# Nanobody variants against ribosomal silencing factor RsfS

The nanobody covers a surface of RsfS, from unclassified Acidobacteriota, where a β-sheet meets a helical stretch and nearby loops. Aromatic and leucine side chains lie there among charged ones.

Target sequence: MTETLALAIAAARDKKAEGLVALDLREVSSFTDYFLICHGRNSRHVQAIAASVEEVLGRRRIRPRHVEGFRHAEWVLLDYTDFVVHVFGRERRTFLQLERLWGDAPRLDTPEATVDSPGDRAIDNRSTPH

Starting nanobody: DVQLVESGGGLVQPGGSLRLSCAASGFSNRLSGLGWFRQAPGKEREFIGAIHWSGGSTYYADSEQGRFTISRDNSKNTLYLQMNSLRPEDTAVYYCAKNVMFLFGQTAPEDYDYWGQGTLVTVSS

Predicted structure:
Amino acid sequence: MTETLALAIAAARDKKAEGLVALDLREVSSFTDYFLICHGRNSRHVQAIAASVEEVLGRRRIRPRHVEGFRHAEWVLLDYTDFVVHVFGRERRTFLQLERLWGDAPRLDTPEATVDSPGDRAIDNRSTPH
Amino acid sequence: DVQLVESGGGLVQPGGSLRLSCAASGFSNRLSGLGWFRQAPGKEREFIGAIHWSGGSTYYADSEQGRFTISRDNSKNTLYLQMNSLRPEDTAVYYCAKNVMFLFGQTAPEDYDYWGQGTLVTVSS
Repeated sequence: MTETLALAIAAARDKKAEGLVALDLREVSSFTDYFLICHGRNSRHVQAIAASVEEVLGRRRIRPRHVEGFRHAEWVLLDYTDFVVHVFGRERRTFLQLERLWGDAPRLDTPEATVDSPGDRAIDNRSTPH
Repeated sequence: DVQLVESGGGLVQPGGSLRLSCAASGFSNRLSGLGWFRQAPGKEREFIGAIHWSGGSTYYADSEQGRFTISRDNSKNTLYLQMNSLRPEDTAVYYCAKNVMFLFGQTAPEDYDYWGQGTLVTVSS
């Protein structure tokens, strides 16, 4: 997982993004290496999440190649070439299609406040996405 | 923002051919899918097919009988629909549509985020 992707994950979590999943597409896709998928509760929350990602990465002079959907905030896409950030509204069910199509892709750990589980720690707590 | 403008519609006799164009602007081609729908009078919009813009992968509605071909010209940022062996039941307004990202199985109008104004095709003797 790249440092840039980790910053994007943190920026999304800072704005309380829901259902956050990071997928490793390097073995199943030729158009990007990773997806970061999440959703917001409403249009304003979707915009806040996307703006946070752009702001945090922008402070490192990392800008997306393309931003789409920000105004309507039903599906905001940030194309950083090596990874793509998807922020969906709660009613937009397209994220289920993304997980279905690439559901076999390895999931990356997404850092957040950890609630240690004996089962997770005993089995494989460094490679299991939550 | 994204703009889609269809052209090439008109009157054609049964058995004829017609090529529709959709000029697209204001978007990245890398991840997007563009597709064609049609709407006959009194009916809902019907999916015809879609293309992954950068990769060229296509898929068509299950009801499609091989008479229509979707293609694109990257240099002109233009999507095409080649229609052959036209029948009176092909009479409809044809719409170009774009999604935020191409996904297999996007056949409903709700799967598409941007729409053109449509171009009328009339097939009549």

All structures and effects on binding here are computed predictions, not measurements. Numbering is sequential along each chain and follows no antibody scheme.

## Round 1: L31F/V100K/M101L/Q106V

The thing to know about L31F/V100K/M101L/Q106V is that it weakens the predicted interaction. In the starting design, binder L31, V100 and M101 cover a hydrophobic patch that includes target F31, W75 and L77, while binder Q106 is peripheral. The variant cannot be placed reliably. A lysine on this patch may be costly, but no change is isolated.

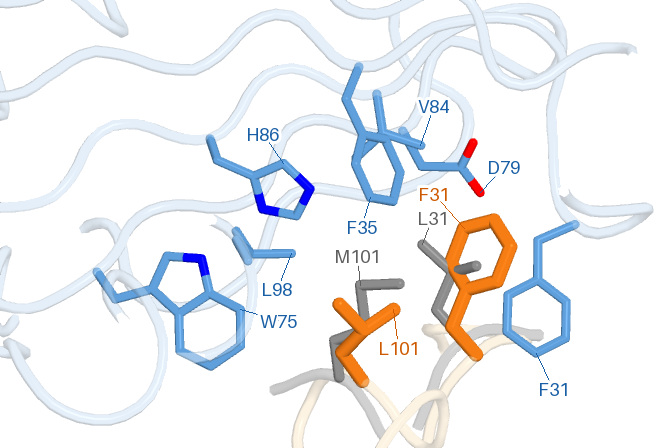
M101L and L31F near target F31, F35 and W75, with old side chains gray, new ones orange and target residues blue. Throughout, dashed lines are the polar contacts of just the one model drawn; a bond that most other predictions lack is treated as absent in the text.

## Round 2: R30M/L31F/F104Y/D113Y

Next to the running best, still the start, R30M/L31F/F104Y/D113Y is predicted to bind worse. Binder R30 and D113 originally form salt bridges with target D79 and R92, respectively, which neutral replacements cannot keep. That is a plausible cause, though the variant's placement is uncertain.

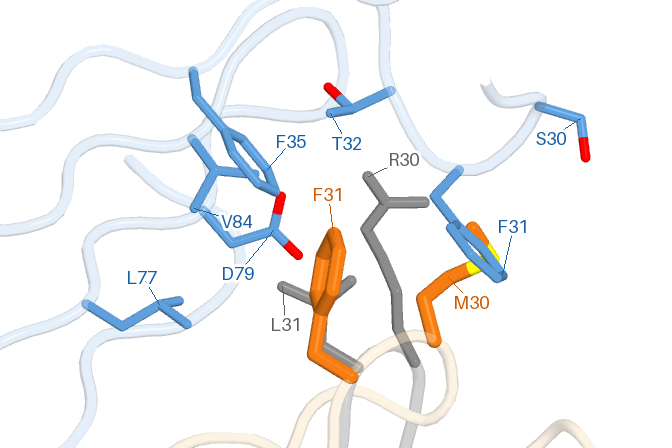
L31F and R30M near target F31, L77 and D79.

## Round 3: V100I

Incorporating V100I is expected to boost affinity, and it is carried forward. In CDR3, isoleucine meets the same target E68, W75 and L77 as valine, and neighboring binder M101 gains contact with target L77. The extra carbon may fill the space more snugly.

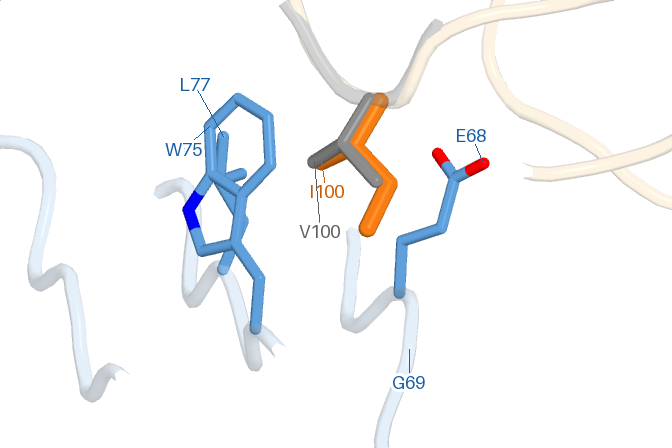
V100I beside target E68, W75 and L77.

## Round 4: N99A/I100K/L103G/G105L

The model suggests that N99A/I100K/L103G/G105L leaves affinity far lower than before. Glycine removes the CDR3 side chain lying against target Q97, L98, L101 and W102, and lysine again brings charge to the hydrophobic patch. Either could hurt, but no dependable complex emerges to inspect.

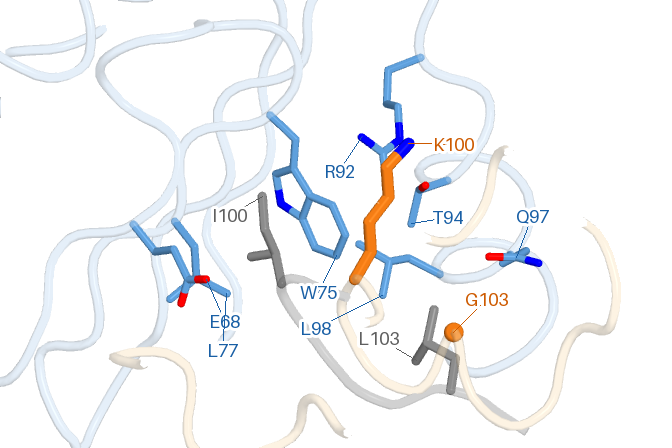
L103G and I100K, laid onto the earlier pose, near target W75, L77 and L98.

## Round 5: F27R

The main point about F27R is that it greatly weakens the predicted interaction. Binder F27 only grazes target H66 and E68, and the variant has no reliable placement, so contacts do not explain the loss. The phenylalanine may support the shape of CDR1.

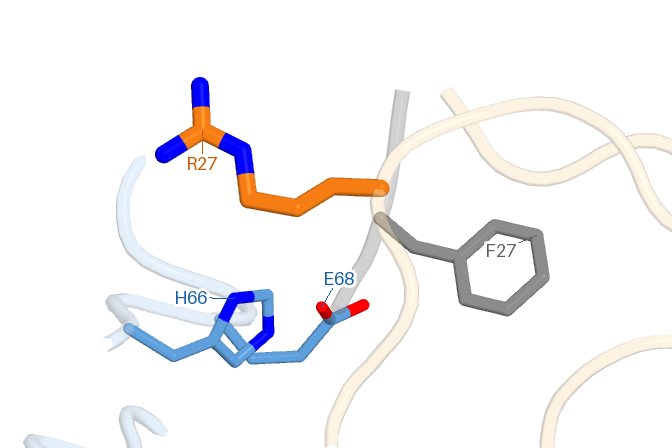
F27R near target H66 and E68.

## Round 6: L31Y

Compared with the running best, L31Y binds worse in the model. This CDR1 position keeps target F31 and V84 but trades target L77 for D79. Binder M101 gains target H86 while losing F31 and L77, and binder R30 stops resting against target R65. The larger ring seems to disturb its neighbors' fit.

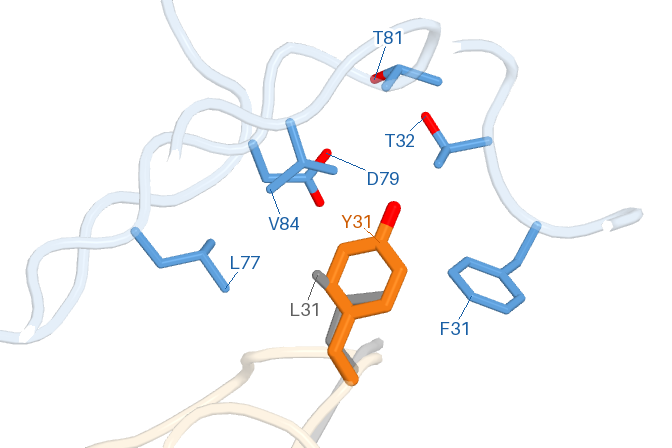
L31Y among target F31, L77, D79 and V84.

## Round 7: N99S/I100V/L103Y/F104P

Incorporating N99S/I100V/L103Y/F104P raises predicted affinity, giving a new running best. Binder Y103 keeps leucine's contact with target L101 and exchanges Q97, L98 and W102 for W75 and L96, so its ring spans sheet and helix. Binder E110 also reaches target F95. The binder's S99 and P104 make only glancing contact, and V100 keeps isoleucine's partners. Tyrosine is an appealing explanation, but the credit belongs to the set.

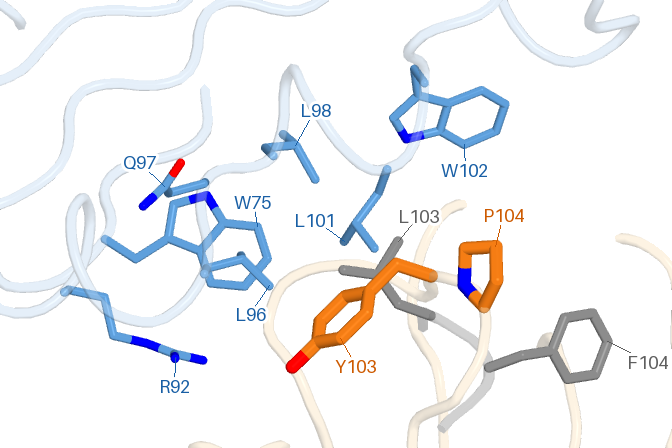
L103Y and F104P near target W75, L96 and L101.

## Round 8: V100I

The model suggests that V100I now leaves affinity about where it was, so valine stays. Both residues contact target E68, W75 and L77. Isoleucine's earlier advantage apparently depends on the surrounding loop.

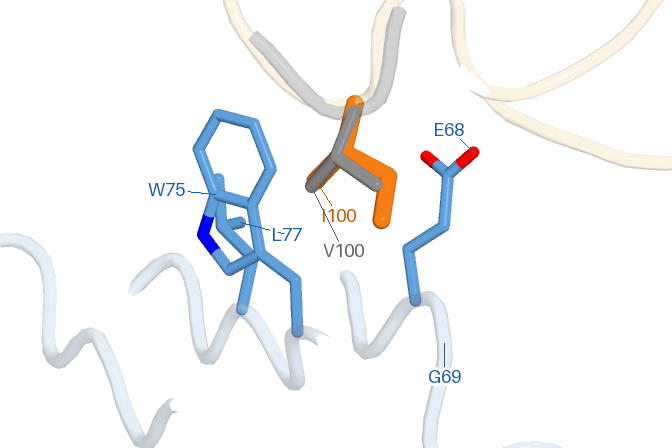
V100I with target E68, G69, W75 and L77.

## Round 9: R30A/Y103N/D111I/D113I

The thing to know about R30A/Y103N/D111I/D113I is that it sharply weakens modelled binding. Alanine gives up arginine's salt bridge to target D79 and hydrogen bonds to the backbone of target F31 and T81. Asparagine loses target W75 and L96, and D113I removes the salt bridge to target R92. Both isoleucines find new packing, which appears too little to compensate.

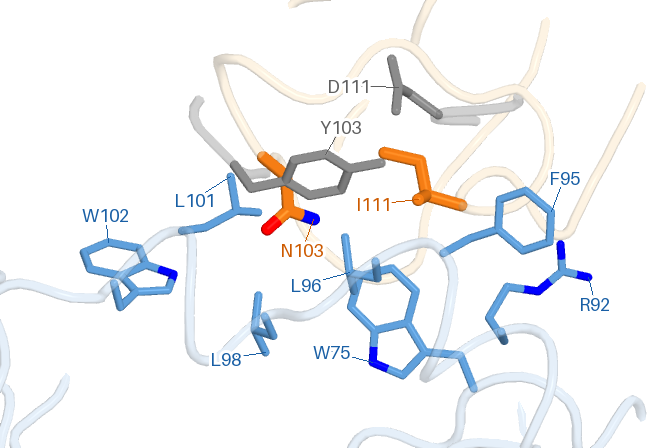
Y103N and D111I near target W75, R92, F95 and L96.

## Round 10: N29H/L31V

Next to the running best, N29H/L31V is predicted to bind better, and both changes are kept. Histidine gives up asparagine's contact with target H66 and hydrogen bond to E68, while valine retains only target F31. Binder V100 also loses target E68.

The gains lie elsewhere: binder D1 forms a salt bridge with target R71, binder V2 meets target E68, and binder R30 settles against target F31. The pair may let the nanobody seat itself better, though their separate effects are unknown.

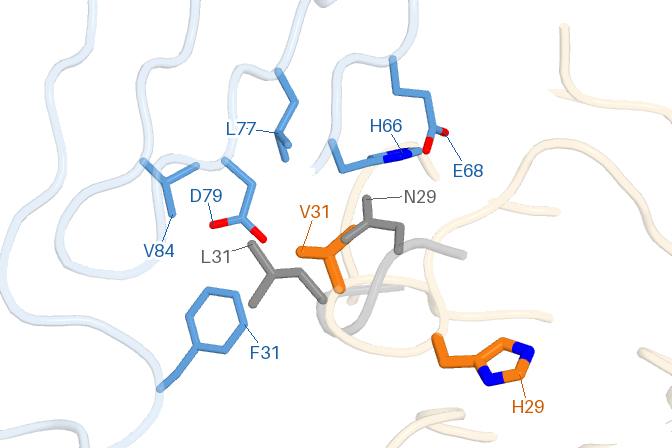
L31V and N29H near target F31, H66, E68 and L77.

## Round 11: R30H/V100R/M101Y/Y103R

Incorporating R30H/V100R/M101Y/Y103R is expected to reduce affinity greatly. The new arginines pair with target E68 and D104, but histidine offers target D79 a hydrogen bond in place of a salt bridge. Binder position 101 leaves target F31, F35, L77 and H86 for more helical contacts, and position 103 loses target W75 and L96. The new charge pairs seem a poor exchange for the old fit.

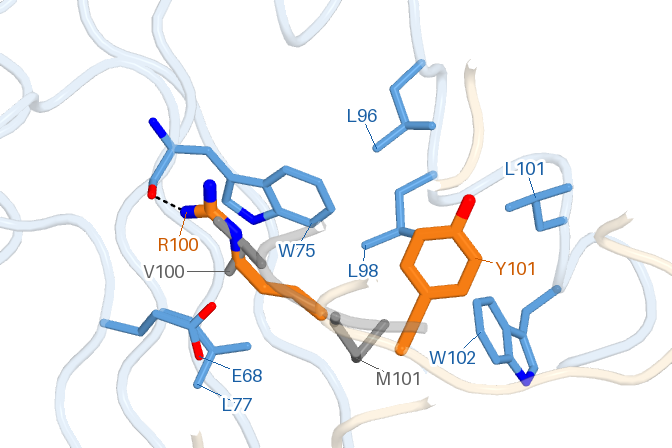
M101Y and V100R near target E68, W75, L77 and L98.

## Round 12: M101L/Y103L/Q106P/D113L

The model suggests that M101L/Y103L/Q106P/D113L leaves affinity much lower. The nanobody shifts on the target. Where flexible methionine reaches across the hydrophobic patch, branched leucine only brushes target F35 and W102. The tyrosine's contacts and the salt bridge to target R92 also disappear, so several losses may contribute.

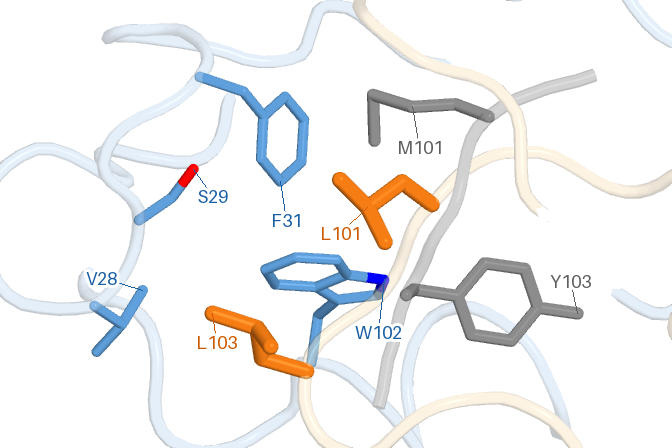
M101L and Y103L near target F31 and W102, with the old binder laid onto the new pose.

## Round 13: S28R/S99R/E110G/Y114F

What matters about S28R/S99R/E110G/Y114F is that it severely weakens the predicted interaction. Beforehand, binder S28 sits against target H66, binder E110 against target F95, and binder Y114 against target E68, which binder S99 skims. Arginines may crowd sites that hold small serines, but without a trustworthy complex this remains conjecture.

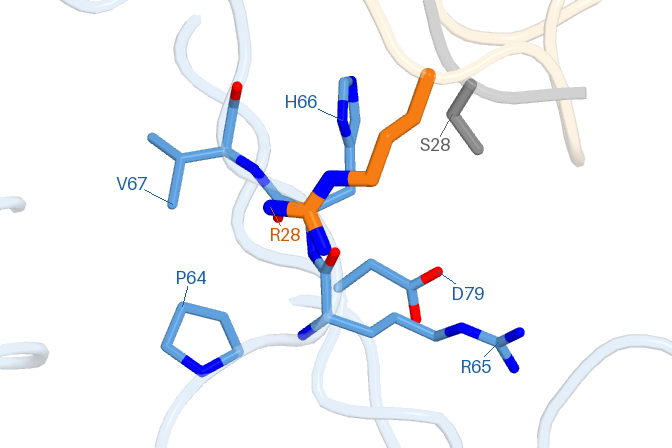
S28R, laid onto the earlier pose, near target R65, H66 and D79.

## Round 14: P104R

Against the running best, P104R is predicted to bind far worse. Proline hardly meets target L101, and arginine finds no lasting partner. A backbone hydrogen bond with target R92 passes from binder D111 to E110, and binder R30 loses its packing against target R65. These small differences explain little; proline's rigidity may help shape CDR3.

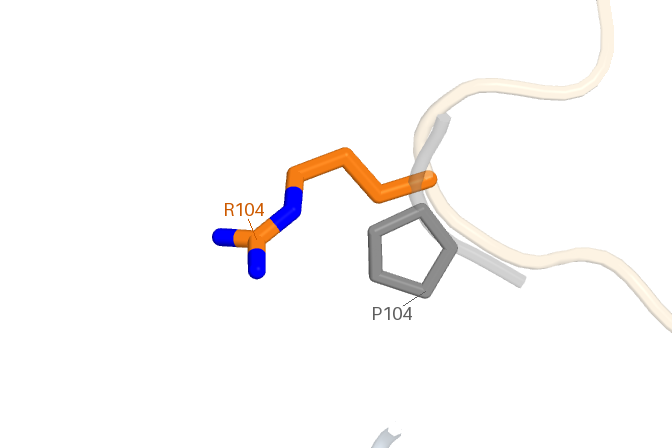
P104R, with no target residue close enough to be drawn.

## Round 15: V100R

Incorporating V100R cuts computed affinity steeply. Arginine keeps target W75 and L77, adding a salt bridge to target E68 and a hydrogen bond to the W75 backbone. Yet despite further gains elsewhere, the contacts that binder D1, V2 and R30 acquire in round 10 are lost. Accommodating the long, charged side chain may unsettle the wider interface.

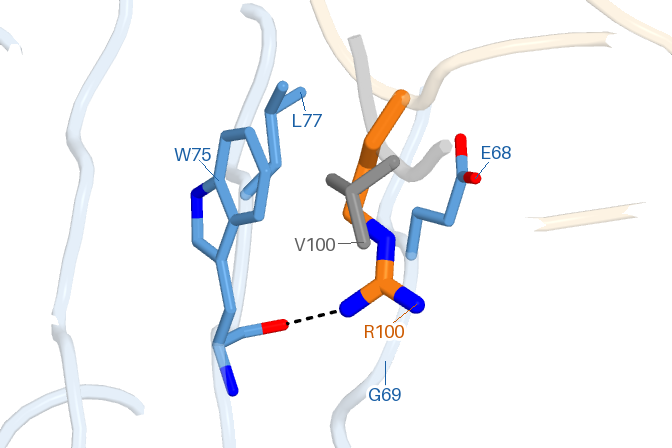
V100R beside target E68, W75 and L77.

## The overall best: N29H/L31V/N99S/L103Y/F104P

The round 10 design ranks highest and is predicted to bind far better than the start.

Final sequence: DVQLVESGGGLVQPGGSLRLSCAASGFSHRVSGLGWFRQAPGKEREFIGAIHWSGGSTYYADSEQGRFTISRDNSKNTLYLQMNSLRPEDTAVYYCAKSVMFYPGQTAPEDYDYWGQGTLVTVSS

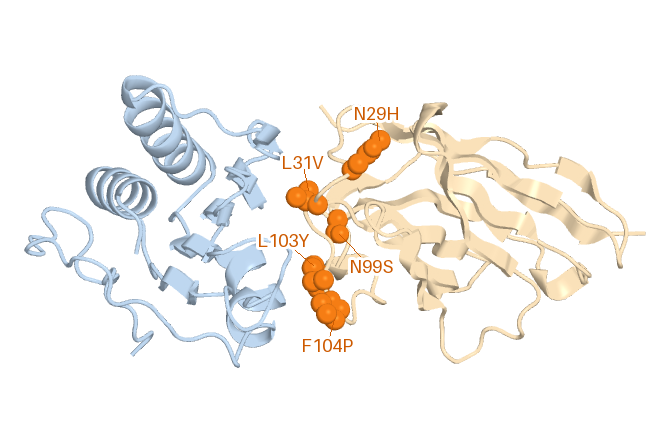
The whole final complex, with the target pale blue, the binder pale orange and side chains that differ from the start as orange spheres.

## What RsfS wants from a binder

The predictions favor a hydrophobic CDR3 center: valine or isoleucine at 100 over target W75 and L77, methionine at 101 reaching target F31, F35 and L98, and tyrosine at 103 linking target W75 to L96 and L101. Around it, binder R30, K98 and D113 pair with target D79, E68 and R92, respectively. Support for binder positions 30, 101, 103 and 113 comes from contacts and combined changes, and K98 is never varied.

On the binder, the predictions also favor keeping F27 and P104 despite their sparse contacts, along with a compact aliphatic residue at 31. They disfavor an aromatic ring at 31, arginine at 27 or 104, and a long, positive side chain at 100, even one that makes a salt bridge.